# Mutating an antibody Fv against PriB

The target is replication restart protein PriB from Escherichia coli.

Target sequence: TNRLVLSGTVCRAPLRKVSPSGIPHCQFVLEHRSVQEEAGFHRQAWCQMPVIVSGHENQAITHSITVGSRITVQGFISCHKAKNGLSKMVLHAEQIELIDSGD

Starting Fv, numbered sequentially along each chain: VH: QVQLQQSGPRLVRPSQTLSLTCAISGDSDSKKVKIYSWIRQSPSRGLEWLGRTLSSKSINDDYAVSVKSRITVNPDTSRNQFTLQLNSVTPEDTALYYCAREKVRGNQIIFAFFYWGQGTLVTVSS VL: QSALTQPASVSGSPGQSITISCTGTSSNVDYLSGVSWYQQHPDKAPKVLLYEVKHRSSGVSSRFSGSKSGNTASLTISGLQAEDQADYHCSSRTSSFVDVFGGGTKLTVL

All structures and binding outcomes here are computed predictions, and none comes from an assay.

## Loops facing PriB's arginines and H42

Q: What does VH R105->L + VL D30->G do?

A: In the starting template, VH R105 hydrogen-bonds to the target's G102 backbone and lies near its like-charged R70, while VL D30 forms a salt bridge with target R12. The mutant is probably a poorer predicted binder, so the template stays. Its pose is too uncertain to show whether removing either polar side chain is responsible.

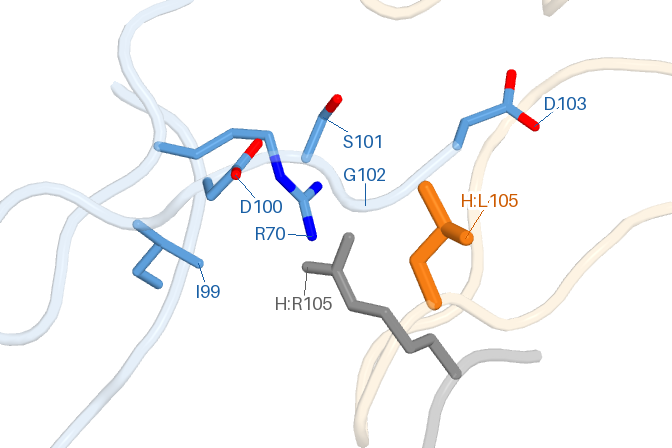
VH R105->L beside target R70, G102 and D103, with the old side chain gray, the new one orange and target residues blue. These views use one predicted model apiece and draw its polar contacts as dashes; the text follows the consensus of the predictions, so the two can differ.

Q: How does VH L54->F + VL H55->R fare?

A: VH L54 rests on target H42, and VL H55 contacts target R70 and S101 and hydrogen-bonds to the G68 backbone. Predicted affinity is about the same, and the template is kept. VH F54 meets target Q44, while VL R55 holds target S101 but brings positive charge near R70. Neighboring VH contacts rearrange, so gains and losses may cancel.

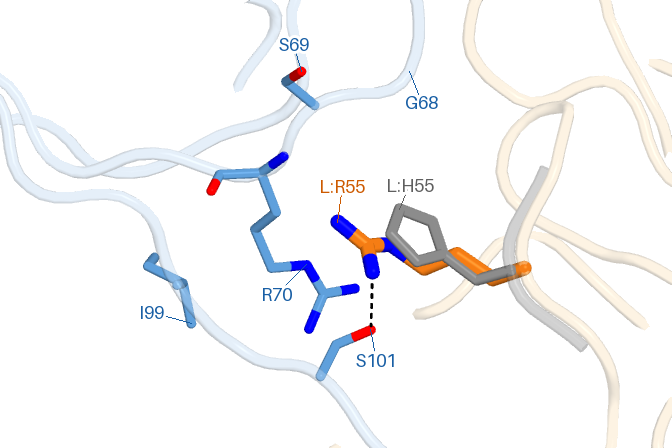
VL H55->R with target G68, R70 and S101.

## Around target E31

Q: What follows from VH R52->L + VL S33->K?

A: VH R52 only grazes target Q44, whereas VL S33 sits against target C11 and hydrogen-bonds to E31. The pair is expected to reduce affinity and is dropped. No reliable pose emerges. Lysine may be too long for serine's place, though its effect is not isolated.

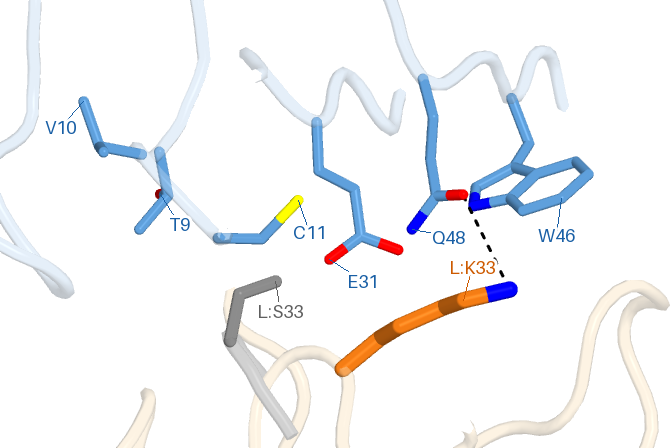
VL S33->K with target T9, C11 and E31.

Q: What about VH V104->I + VL G34->R?

A: VH V104 has no consistent partner, and VL G34 just brushes target E31. This is probably a poorer predicted binder, and it is set aside. Arginine demands far more room than glycine, but without a dependable pose, crowding is only a guess.

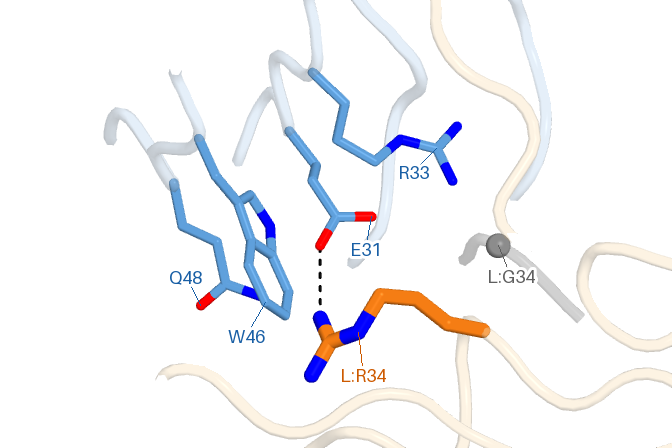
VL G34->R with target E31, R33, W46 and Q48.

## The surface at target G68 and R70

Q: What is the effect of VL Y31->D + VL K54->I?

A: VL Y31 skims target E31, R33 and Q48, while VL K54 hydrogen-bonds to target T66 and lies against G68. The mutant is a better predicted binder and becomes the template. VL I54 still covers target G68, and VL D31 has no stable partner in this model. Isoleucine may suit the exposed glycine backbone, and less positive charge may suit this arginine-rich face.

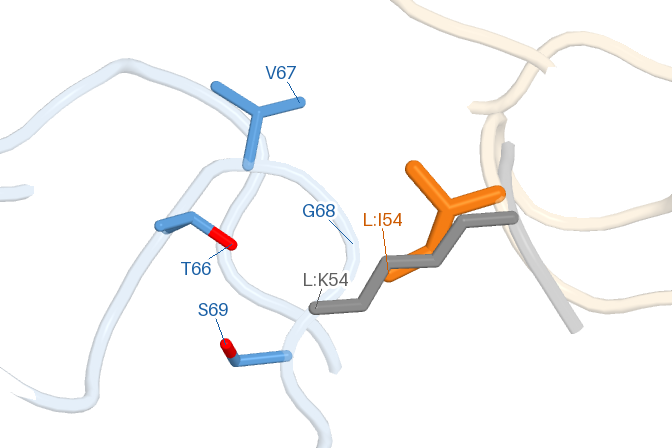
VL K54->I with target T66, V67 and G68.

Q: How does VH Q108->E + VL H55->R compare?

A: VH Q108 lightly touches target S7, G8, R33 and S34. VL H55 hydrogen-bonds to the target's G68 backbone and leans on its R70. The pair is expected to reduce affinity greatly and is rejected. The pose is unresolved, so repulsion between VL R55 and target R70 is conjecture, and it cannot be the whole story, since that arginine is tolerated alongside VH L54->F.

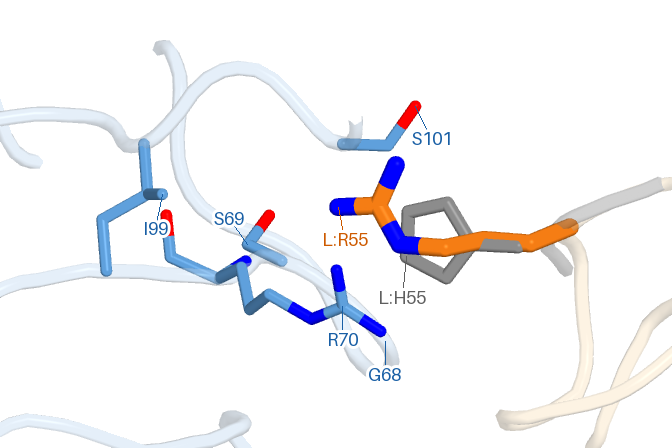
VL H55->R with target G68, S69, R70 and S101.

Q: What happens with VH N107->W + VL E52->W?

A: VH N107 pairs backbone to backbone with target V35. VL E52 hydrogen-bonds to target T9 and forms a salt bridge with R70. The mutant is a poorer predicted binder and is not kept. VH W107 lies on target S7, G8 and H32, and VL W52 on target T9, E31 and R33. This packing apparently fails to repay the lost polar bonds.

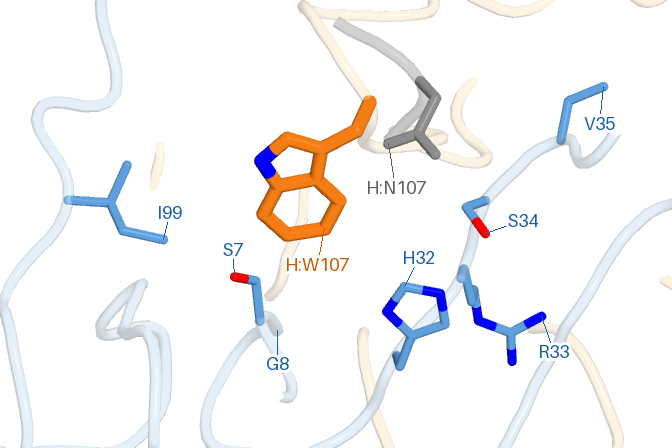
VH N107->W with target S7, G8, H32 and V35.

## Target H42, R33 and their neighbors

Q: What does VH S56->V + VL D30->G do?

A: VH S56 hydrogen-bonds to target H42, and VL D30 pairs with the charge of target R12. The mutations are expected to enhance affinity, and both enter the template. VH V56 packs against target H42, and VH K57 and S58 gain hydrogen bonds to it, while VL G30 barely reaches target C11 and R12. A closer fit around the histidine plausibly outweighs the lost salt bridge.

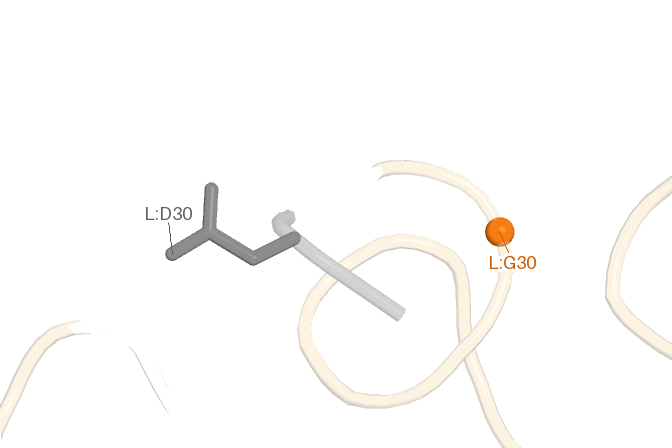
VL D30->G, with the old binder laid onto the new pose and no target residue close enough to draw.

Q: How does VH K103->R + VL R93->E fare?

A: VH K103 grazes target D103, and VL R93 lies against target R33 despite their like charges. Expected affinity is essentially unchanged, so the template stands. Each new side chain forms a salt bridge with its predecessor's partner. However, VL E93 approaches the target's acidic E31, and some packing on target Q44 and W46 disappears, perhaps offsetting the gains.

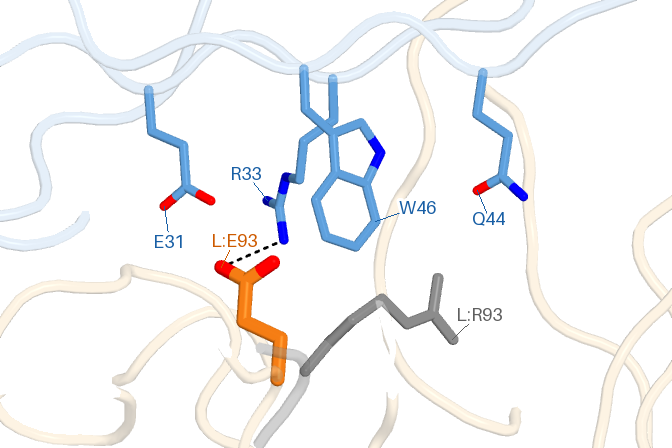
VL R93->E with target E31, R33, Q44 and W46.

Q: What comes of VH R52->S + VL S95->I?

A: VH R52 has marginal contact with target Q44, and VL S95 rests on target W46. This is a far poorer predicted binder and is discarded. VL I95 still meets target W46, and VH S52 has no steady partner, but VH V56 and K57 lose contacts with target H42. The arginine may support that loop indirectly, which would also fit the VH R52->L mutant.

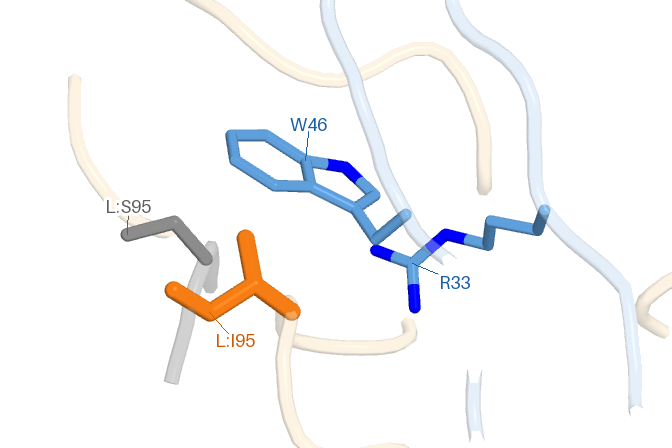
VL S95->I with target R33 and W46.

## Contacts with target V35 and R70

Q: What about VH V33->T + VL H55->Y?

A: VH V33 packs against target V35, while VL H55 engages target G68, R70 and S101. The pair is expected to reduce affinity sharply, so the template stays. VH T33 scarcely reaches target V35. VL Y55 bonds to the target's G68 and R70 backbones, but its neighbors lose their packing on target V67, suggesting that the larger ring displaces them.

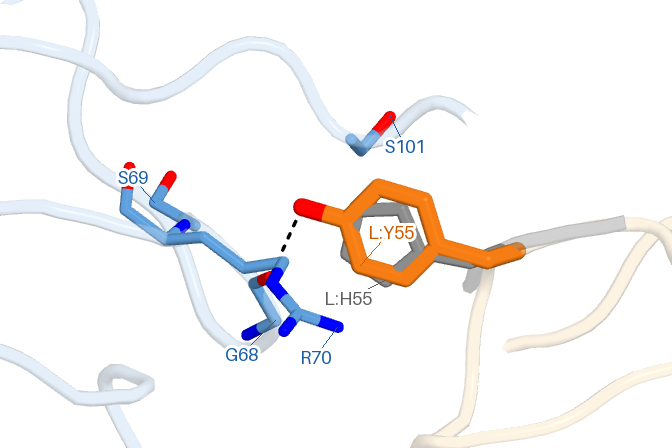
VL H55->Y with target G68, R70 and S101.

Q: What is the effect of VH Q108->E + VH F111->P?

A: VH Q108 brushes target S7, R33, S34 and R70, and VH F111 lies on target R33. The mutant is a better predicted binder and takes over as template. VH E108 forms a salt bridge with target R70, and VH P111 keeps the contact with target R33. Charge pairing or a stiffer loop may help, but the glutamate's poor showing alongside VL H55->R suggests that context matters.

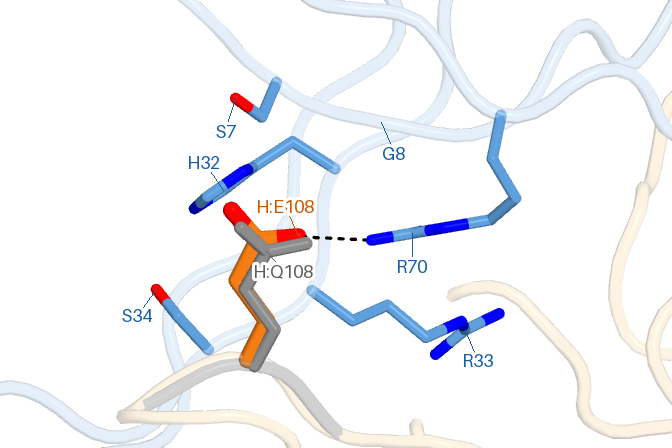
VH Q108->E with target S7, R33, S34 and R70.

Q: How does VH V33->N + VH N107->K compare?

A: Both original residues meet target V35, VH V33 by packing and VH N107 by a backbone hydrogen bond. Predicted affinity holds about level, and the template is retained. Both contacts survive, the second presumably because a backbone bond can persist with a different side chain.

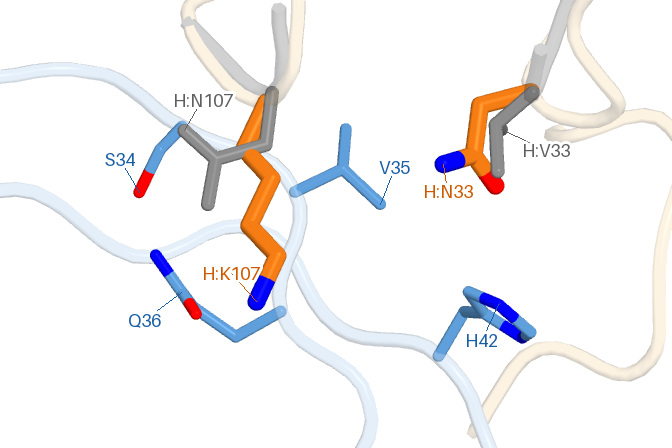
VH N107->K + VH V33->N with target S34, V35, Q36 and H42.

## The VL loops, from target Q48 to D103

Q: What happens with VL D31->G + VL L32->Y?

A: In this template, VL D31 forms a salt bridge with target R12 and bonds through its backbone to Q48. VL L32 skims target C11, E31 and Q48. The mutant is a comparable predicted binder and is not adopted. VL G31 keeps the backbone bond, and VL Y32 packs against target E31, W46 and Q48, possibly balancing lost salt bridges to R12 and R70.

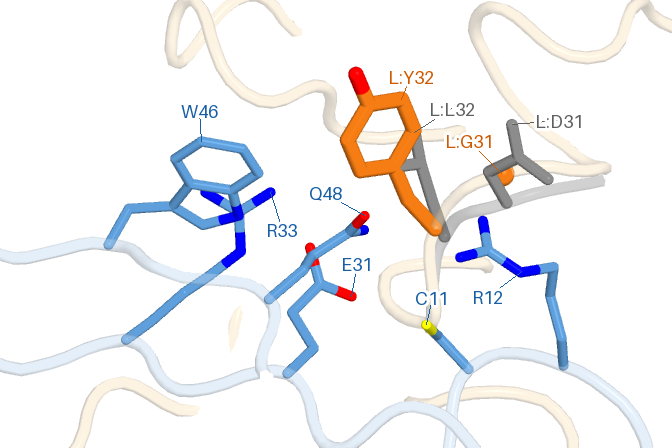
VL L32->Y + VL D31->G with target R12, E31, W46 and Q48.

Q: What does VL S33->Y + VL F97->N do?

A: VL S33 nestles against target T9 and C11 and hydrogen-bonds to E31, while VL F97 covers target Q44 and W46. The mutations are expected to reduce affinity greatly and are dropped. VL Y33 merely grazes target Q48, and VL N97 trades packing for hydrogen bonds to target R33 and Q44. Tyrosine probably cannot fit the serine's niche, and uncovering target W46 may add to the cost.

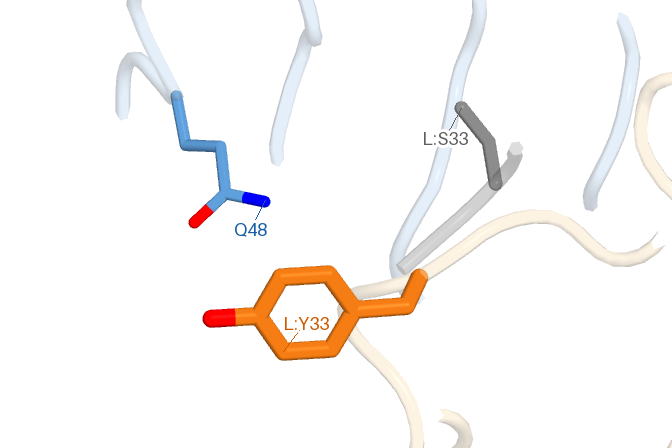
VL S33->Y with target Q48, the old binder laid onto the new pose.

Q: How does VL H55->R + VL S57->P fare?

A: VL H55 touches target G68, R70 and S101, and VL S57 barely reaches target D103. The mutant is a poorer predicted binder, leaving the template in place. Both new residues keep those partners, but VH K103 and VL Y51 lose contacts with target D103. Proline or the added charge may shift how the target's tail sits.

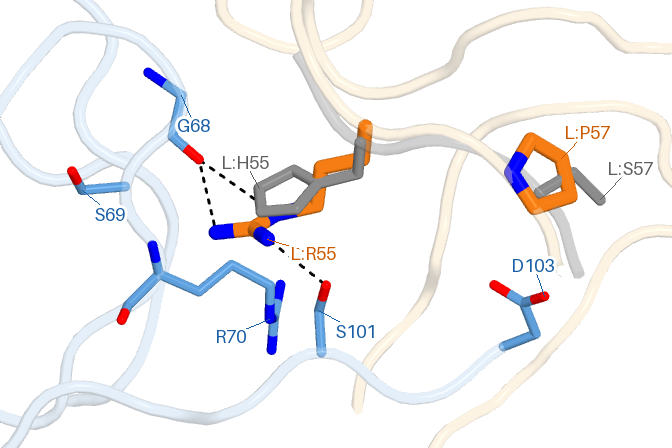
VL H55->R + VL S57->P with target G68, R70, S101 and D103.

## The whole interface

The best design of the series carries VH S56->V + Q108->E + F111->P and VL D30->G + Y31->D + K54->I. It is a far better predicted binder than the start, with a confidently modelled interface.

Final sequence: VH: QVQLQQSGPRLVRPSQTLSLTCAISGDSDSKKVKIYSWIRQSPSRGLEWLGRTLSVKSINDDYAVSVKSRITVNPDTSRNQFTLQLNSVTPEDTALYYCAREKVRGNEIIPAFFYWGQGTLVTVSS VL: QSALTQPASVSGSPGQSITISCTGTSSNVGDLSGVSWYQQHPDKAPKVLLYEVIHRSSGVSSRFSGSKSGNTASLTISGLQAEDQADYHCSSRTSSFVDVFGGGTKLTVL

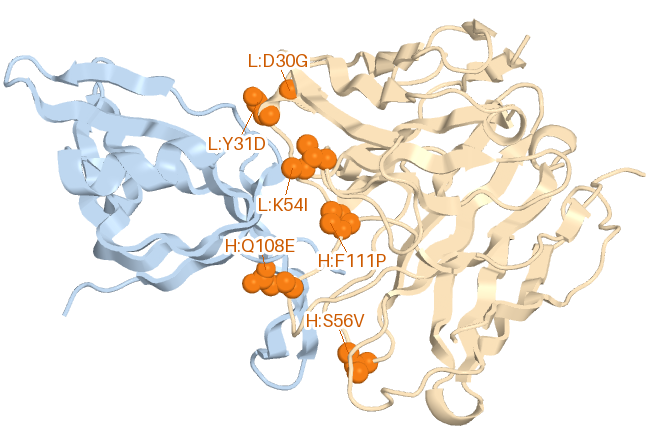
The final complex, with PriB pale blue, the Fv pale orange and side chains that differ from the start as orange spheres.

The predictions favor backbone pairing with PriB's strands, from VH K57 and I59 to target H42 and from VH N107 and I109 to target V35 and R33. They favor nonpolar side chains at VH 56 against target H42, VL 54 against target G68 and VL 97 against target W46. Acidic residues at VL 52, VH 108 (alongside VH P111) and VL 31 complement target R70 and R12, although the salt bridges of the latter two appear exchangeable for other contacts.

Because mutations come in pairs, single-position preferences remain inferences. The predictions favor keeping a small hydrogen-bonding residue at VL 33, histidine at VL 55 and arginine at VH 52. They disfavor bulk at VL 33 and probably VL 34, paired tryptophans at VH 107 and VL 52, and extra salt bridges offer no predicted gain where packing is lost in exchange.